The target was an MmcQ/YjbR family DNA-binding protein from Actinomycetota.

Target sequence: MIGPDRLEALALSLPEAAVADLFGADSYRVRGKIFATVPDAEHVRVMLAEPEILALTEEDPETFEAVYWGKRLSAVAVALASVTESELSALLADGWRRKAPARLVRDWDSGAQGMDGREPSATNHGRRRT

Starting minibinder sequence: SHEDYFNRQVLRAEELMKSPLGRRIFDEAMAEFLKREGFKEPKDFAPNLEETSQRFLDFLFEYERKALQ

Every structure and outcome that follows was computed from predicted models of the binding interface, and none was measured.

## Trial 1: Glu14Asp/Glu50Asp

Here Glu14Asp/Glu50Asp lowered predicted binding. Both changes kept the charge but shortened the side chain. On the binder's first helix, Asp14 still formed a salt bridge with target Arg29. On the third helix, Asp50 stayed against target Trp69 but lost glutamate's hydrogen bond to Thr37 and salt bridge to Arg45. Reach probably mattered there, though the changes came together.

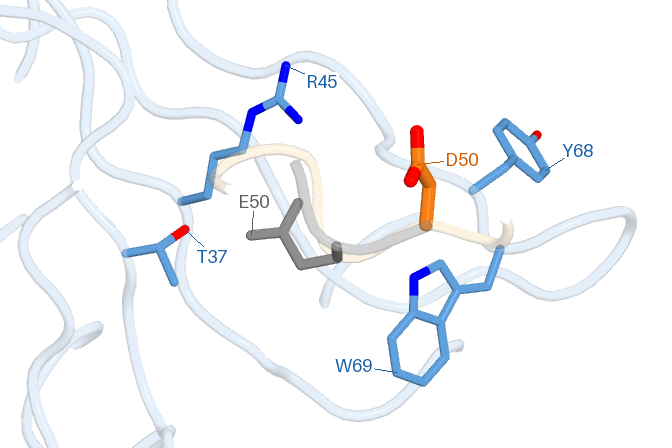
Glu50Asp beside target Thr37, Arg45, Tyr68 and Trp69, with the old side chain gray, the new one orange and target residues blue. These views use one predicted model apiece and draw its polar contacts as dashes; a bond that most other predictions lack is treated as absent in the text.

## Trial 2: Phe6Leu/Glu51Asp

For predicted binding to the target, Phe6Leu/Glu51Asp was strongly detrimental. Phe6, on the first helix, had nestled among target Leu22, Ile34, Met47 and Trp69, and leucine reached only Trp69. Asp51, on the third helix, gained contact with Trp69. I suspect the underfilled hydrophobic patch, but neither change was tested alone.

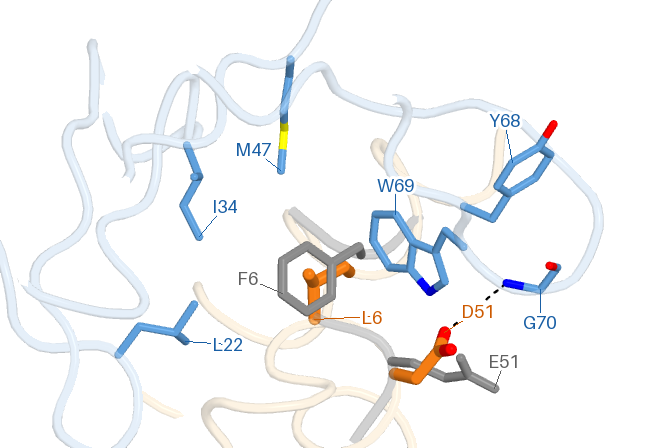
Phe6Leu/Glu51Asp with target Leu22, Ile34, Met47 and Trp69.

## Trial 3: Val10Ile/Phe45Tyr

With Val10Ile/Phe45Tyr, the binder's predicted affinity fell sharply. Val10, on the first helix, had rested against target Ile34, and the binder's loop residue Phe45 against target Phe23. The variant could not be placed reliably on the target, so we cannot tell whether the extra carbon or the added hydroxyl was responsible.

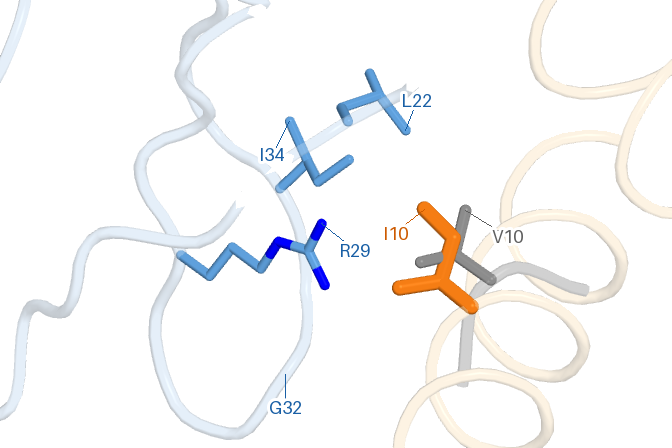
Val10Ile with target Leu22, Arg29, Gly32 and Ile34.

## Trial 4: Lys43Tyr/Phe45Asn

Benchmarked against the parent sequence, the Lys43Tyr/Phe45Asn variant ranked far lower for predicted binding. In the binder's loop, Lys43 had only grazed target Phe23 and Gly24, while Phe45 had met Phe23 directly. Again, no trustworthy arrangement emerged. Asparagine is a poor substitute for a hydrophobic ring, but either change could have done the damage.

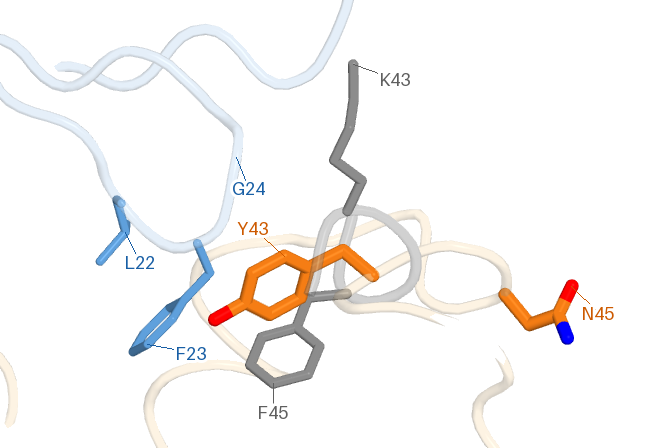
Lys43Tyr/Phe45Asn, laid onto the parent's pose, with target Leu22, Phe23 and Gly24.

## Trial 5: Leu11Glu/Leu49Asp

What was modeled next was Leu11Glu/Leu49Asp, and it appeared to impair binding severely. Binder Leu11 had covered target Gly32, and Leu49, on the third helix, had leaned into target Leu22, Ala25 and Thr37. The variant's position was uncertain. Burying a carboxylate without a partner is costly, which plausibly applied at either site.

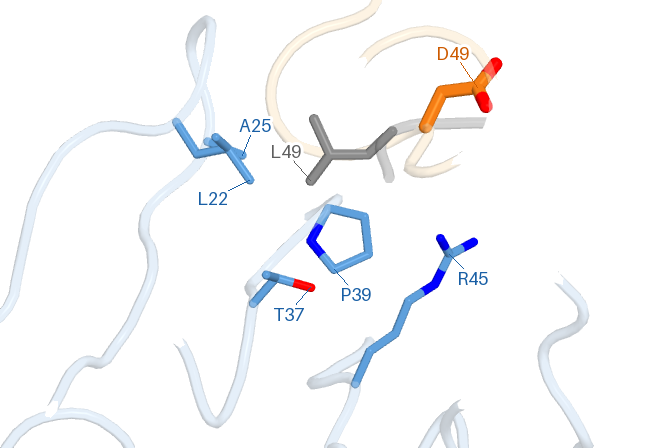
Leu49Asp, laid onto the parent's pose, with target Leu22, Ala25, Thr37, Pro39 and Arg45.

## Trial 6: Phe56Gln

Here Phe56Gln greatly lowered predicted binding. Phe56, on the third helix, had joined binder Phe26, Met30, Pro42, Phe45, Ser53 and Leu57 around the target's loop residue Phe23. With glutamine, the model found no dependable placement. You can think of these residues as a largely hydrophobic pocket, which a polar amide probably disrupted.

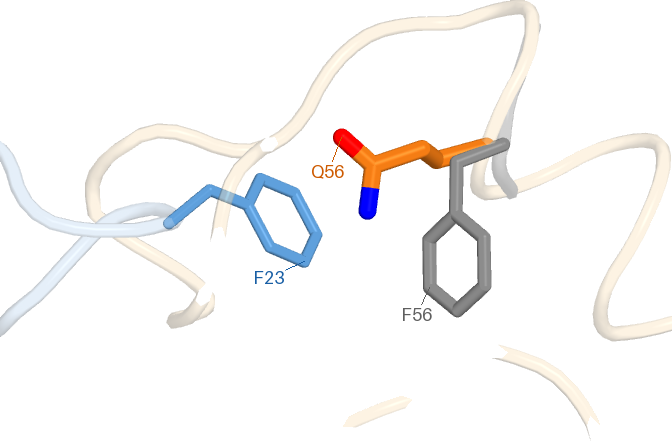
Phe56Gln, laid onto the parent's pose, with target Phe23.

## Trial 7: Ala46Ser

For predicted binding, Ala46Ser was beneficial, and the variant became the parent sequence. In the binder's loop, alanine had brushed target Pro39, and serine brushed Ala25 as well. Elsewhere, binder Glu3 gained contact with target Trp69, while Phe6 lost target Ile34. A small polar group may suit this edge of the interface, but the contacts offered no clear explanation.

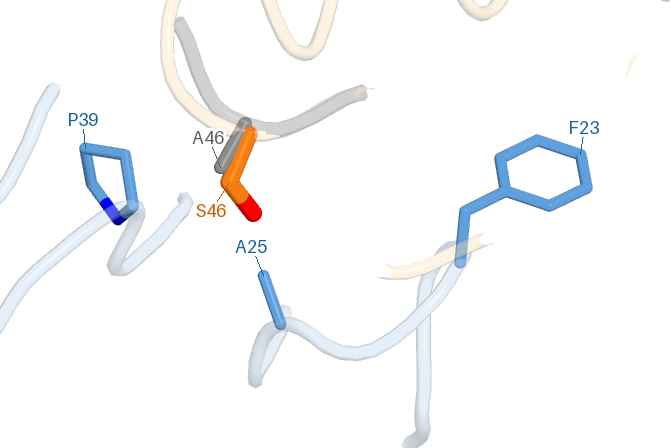
Ala46Ser with target Phe23, Ala25 and Pro39.

## Trial 8: Leu11Met/Phe56Ile

Through Leu11Met/Phe56Ile the binder was modified again, and its predicted affinity fell. Met11 still covered target Gly32, and Ile56 still met target Phe23, although binder Glu3 slipped away from target Met47. So staying hydrophobic was not enough. Shape may have mattered at either position.

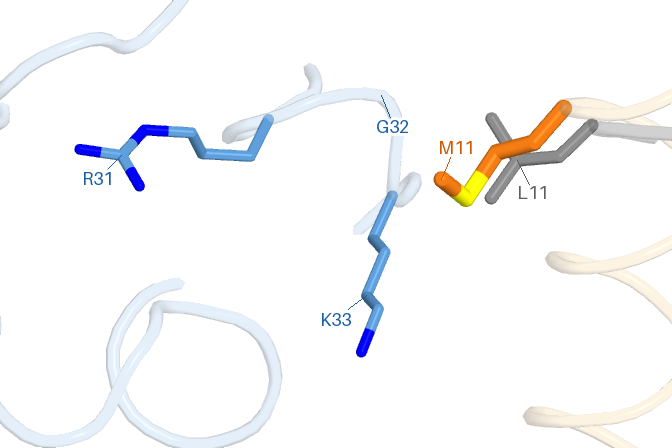
Leu11Met with target Arg31, Gly32 and Lys33.

## Trial 9: Phe26Leu

Against the parent sequence, Phe26Leu ranked far lower for predicted binding. Phe26, on the second helix, had lined the pocket for target Phe23. Leucine made no lasting contact with the target, and binder Asn7 also lost its packing against target Ile34. The large ring may have helped hold the binder's own helices in shape around the pocket.

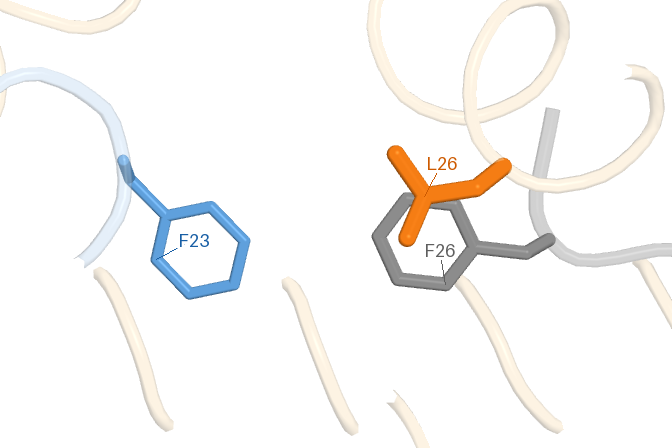
Phe26Leu with target Phe23.

## Trial 10: Asp4Glu/Val10Glu

Asp4Glu/Val10Glu was modeled next, and it appeared to weaken binding greatly. On the first helix, Glu4 lost aspartate's salt bridge to target Lys99, while Glu10 traded valine's contact with target Ile34 for a salt bridge to Arg29. Nearby, binder His2 and Glu3 both came off target Trp69. Notice that a new salt bridge did not rescue the pair, perhaps because it cost hydrophobic packing.

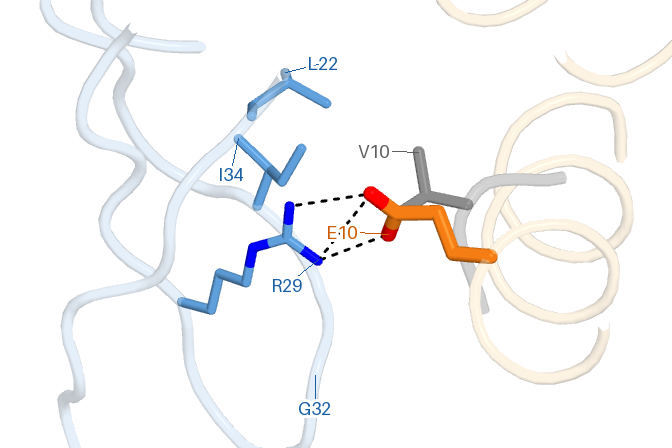
Val10Glu with target Leu22, Arg29, Gly32 and Ile34.

## Trial 11: Glu14Lys

Here Glu14Lys lowered predicted binding by a wide margin. The binder's salt bridge to target Arg29 disappeared, and lysine found no stable partner on the target. Binder Gln54 gained a hydrogen bond to target Trp69, while Glu3 lost target Met47. The likeliest reading is that an attraction to Arg29 had turned into a repulsion.

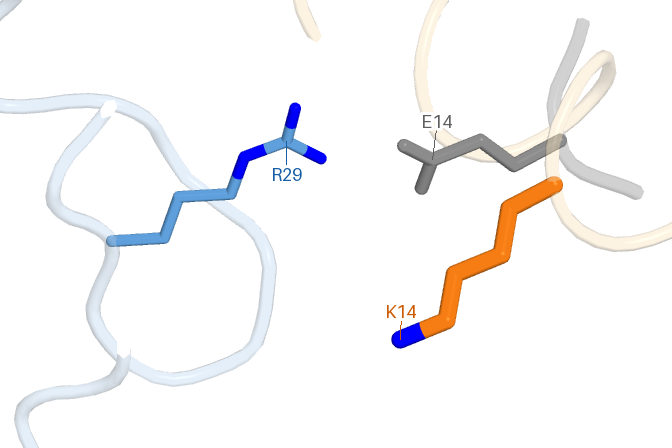
Glu14Lys with target Arg29.

## Trial 12: Glu50Thr

For predicted binding, Glu50Thr was detrimental. Like aspartate earlier, threonine kept contact with target Trp69 but lost the bonds to Thr37 and Arg45. Binder Gln54 engaged Trp69, but first-helix packing against target Met47 and Ile34 loosened. This single change strengthened the case for a long acidic side chain at position 50.

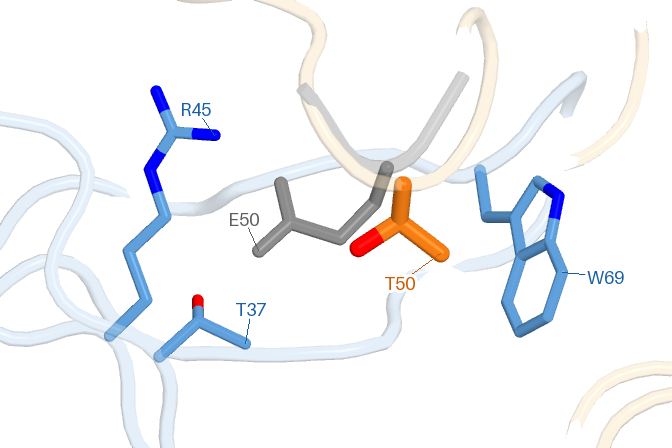
Glu50Thr with target Thr37, Arg45 and Trp69.

## Trial 13: Ser53Leu

When Ser53Leu was introduced, predicted affinity fell. Serine, on the third helix, had sat against target Phe23, and leucine reached Leu22 too. But binder Phe6 and Leu49 lost target Leu22, even as Val10 gained it, and Phe45 lost Phe23. The larger side chain seems to have crowded out its neighbors.

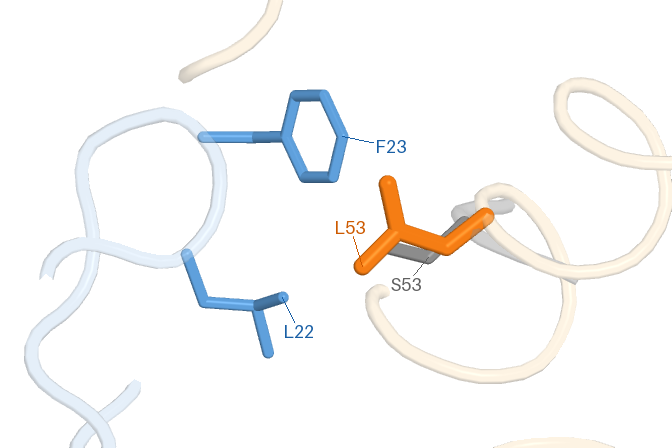
Ser53Leu with target Leu22 and Phe23.

## Trial 14: Lys43Tyr

Benchmarked against the parent sequence, Lys43Tyr alone ranked far lower for predicted binding. Tyrosine skimmed target Phe23 and Gly24 just as lysine had, and binder Glu3 lost target Met47. These contacts hardly explain so large a drop. The result also means we cannot pin the fourth trial on Phe45Asn.

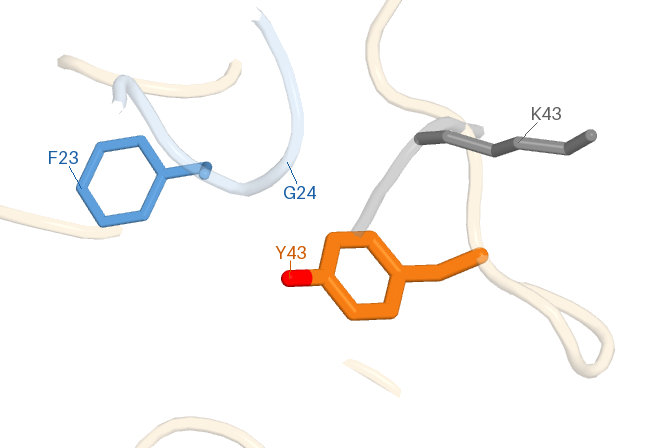
Lys43Tyr, with the parent binder laid onto the new pose, beside target Phe23 and Gly24.

## Trial 15: Glu50Lys

What was modeled in this case was Glu50Lys, and it appeared to impair binding. Lysine lay along target Met47 and Trp69, without glutamate's bonds to Thr37 and Arg45. Binder Ser46 gained a backbone hydrogen bond to target Arg45, but Glu3 lost its salt bridge to target Arg98. Taken with aspartate and threonine, this suggested that position 50 needed both length and negative charge.

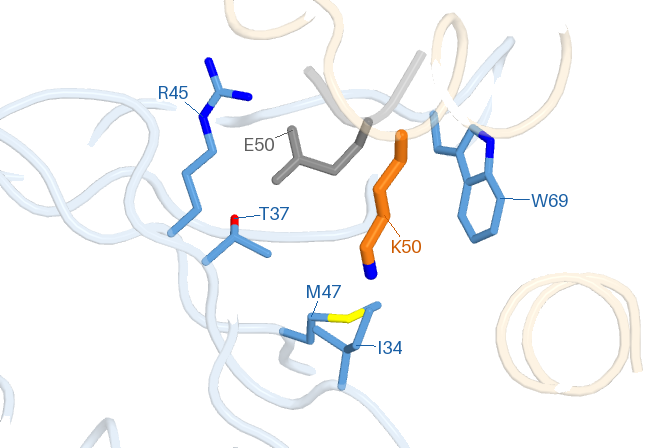
Glu50Lys with target Ile34, Thr37, Arg45, Met47 and Trp69.

## Trial 16: Ala13Met

Here Ala13Met raised predicted binding, and it joined Ala46Ser in the parent sequence. Alanine, on the first helix, had made no consistent contact with the target. Methionine reached target Phe23, and no other contact was lost. Its flexible, hydrophobic side chain probably filled spare room beside the ring.

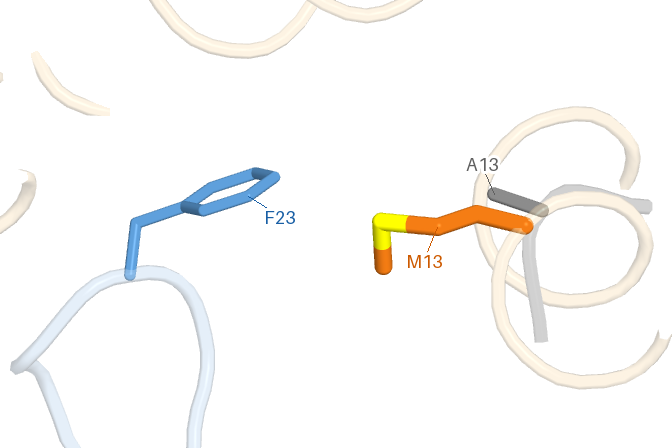
Ala13Met with target Phe23.

## Trial 17: Phe26Tyr

For predicted binding, Phe26Tyr was about neutral, so the parent sequence kept phenylalanine. Tyrosine made only glancing contact with target Phe23, yet fared much better than leucine had in an earlier parent. That suggests aromatic bulk at position 26 mattered more than close contact with the target.

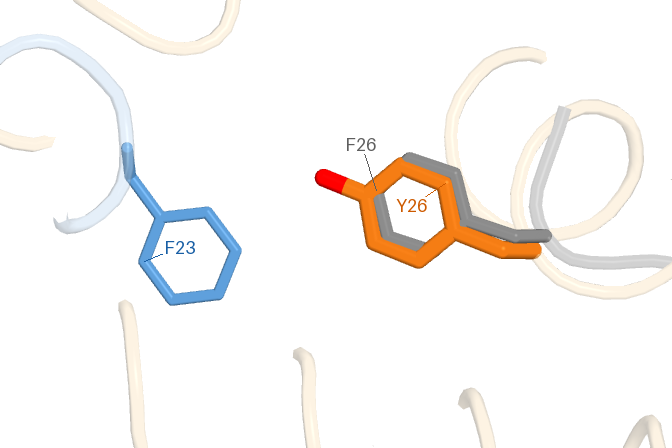
Phe26Tyr with target Phe23.

## Trial 18: Met17Lys/Glu51Val

With Met17Lys/Glu51Val, predicted affinity rose, and both changes were kept. Neither residue at binder position 17 engaged the target consistently. Glu51 had merely skirted target Tyr68 and Gly70, whereas valine settled against Trp69. Meanwhile, binder Asp4 lost its salt bridge to target Lys99, and Phe6 lost target Leu22. Valine suits a tryptophan face, but Asp51 had also touched that residue in a much poorer variant, and we cannot divide the credit between these changes.

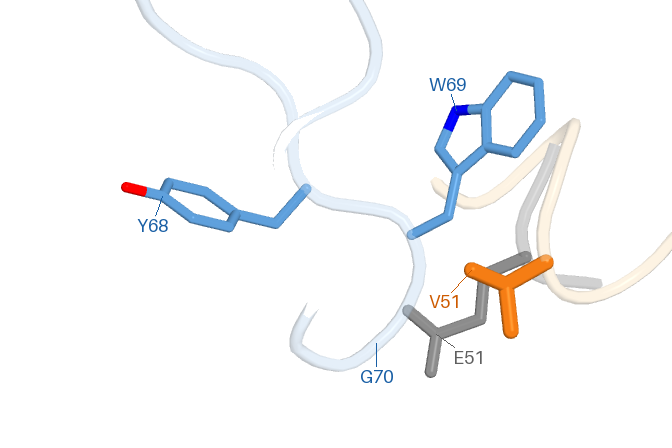
Glu51Val with target Tyr68, Trp69 and Gly70.

## What this target wants from a binder

The best design carried Ala13Met/Met17Lys/Ala46Ser/Glu51Val. Its interface was modeled with confidence, and its predicted binding was far better than that of the starting design.

Final sequence: SHEDYFNRQVLRMEELKKSPLGRRIFDEAMAEFLKREGFKEPKDFSPNLEVTSQRFLDFLFEYERKALQ

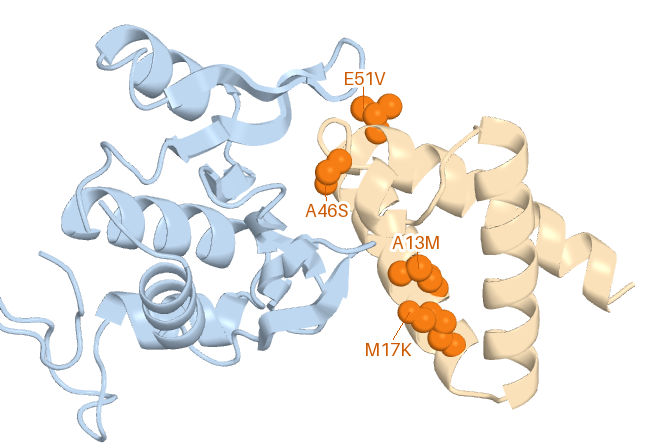
The final complex, with the target pale blue, the binder pale orange and side chains that differ from the start as orange spheres.

First, the predictions favored a hydrophobic pocket around target Phe23, built from binder Met13, Phe26, Met30, Pro42, Phe45, Ser53 and Phe56. They preferred an aromatic ring at 26, phenylalanine at 56, methionine over alanine at 13, and a small residue at 53.

Second, they favored nonpolar cover nearby: binder Phe6 against target Ile34, Met47 and Trp69, Val10 against Ile34, Leu11 against Gly32, Leu49 against Leu22 and Thr37, and Val51 against Trp69. That evidence came from paired changes, so each individual preference is less certain.

Third, they favored acids facing the target's basic residues: Glu14 for Arg29, and Glu50, long enough to reach both Arg45 and Thr37. Binder Glu3 also paired with target Arg98 and Lys99, while His2 and Asn7 formed hydrogen bonds to target Ser74 and the Ile34 backbone, though these positions were never varied. In the binder's loop, serine was preferred to alanine at 46 and lysine to tyrosine at 43, for reasons the contacts left open.

Finally, the predictions argued against reversing the charge at 14 or 50, shrinking the aromatic side chains, crowding position 53, and putting polar or charged groups into the hydrophobic patches.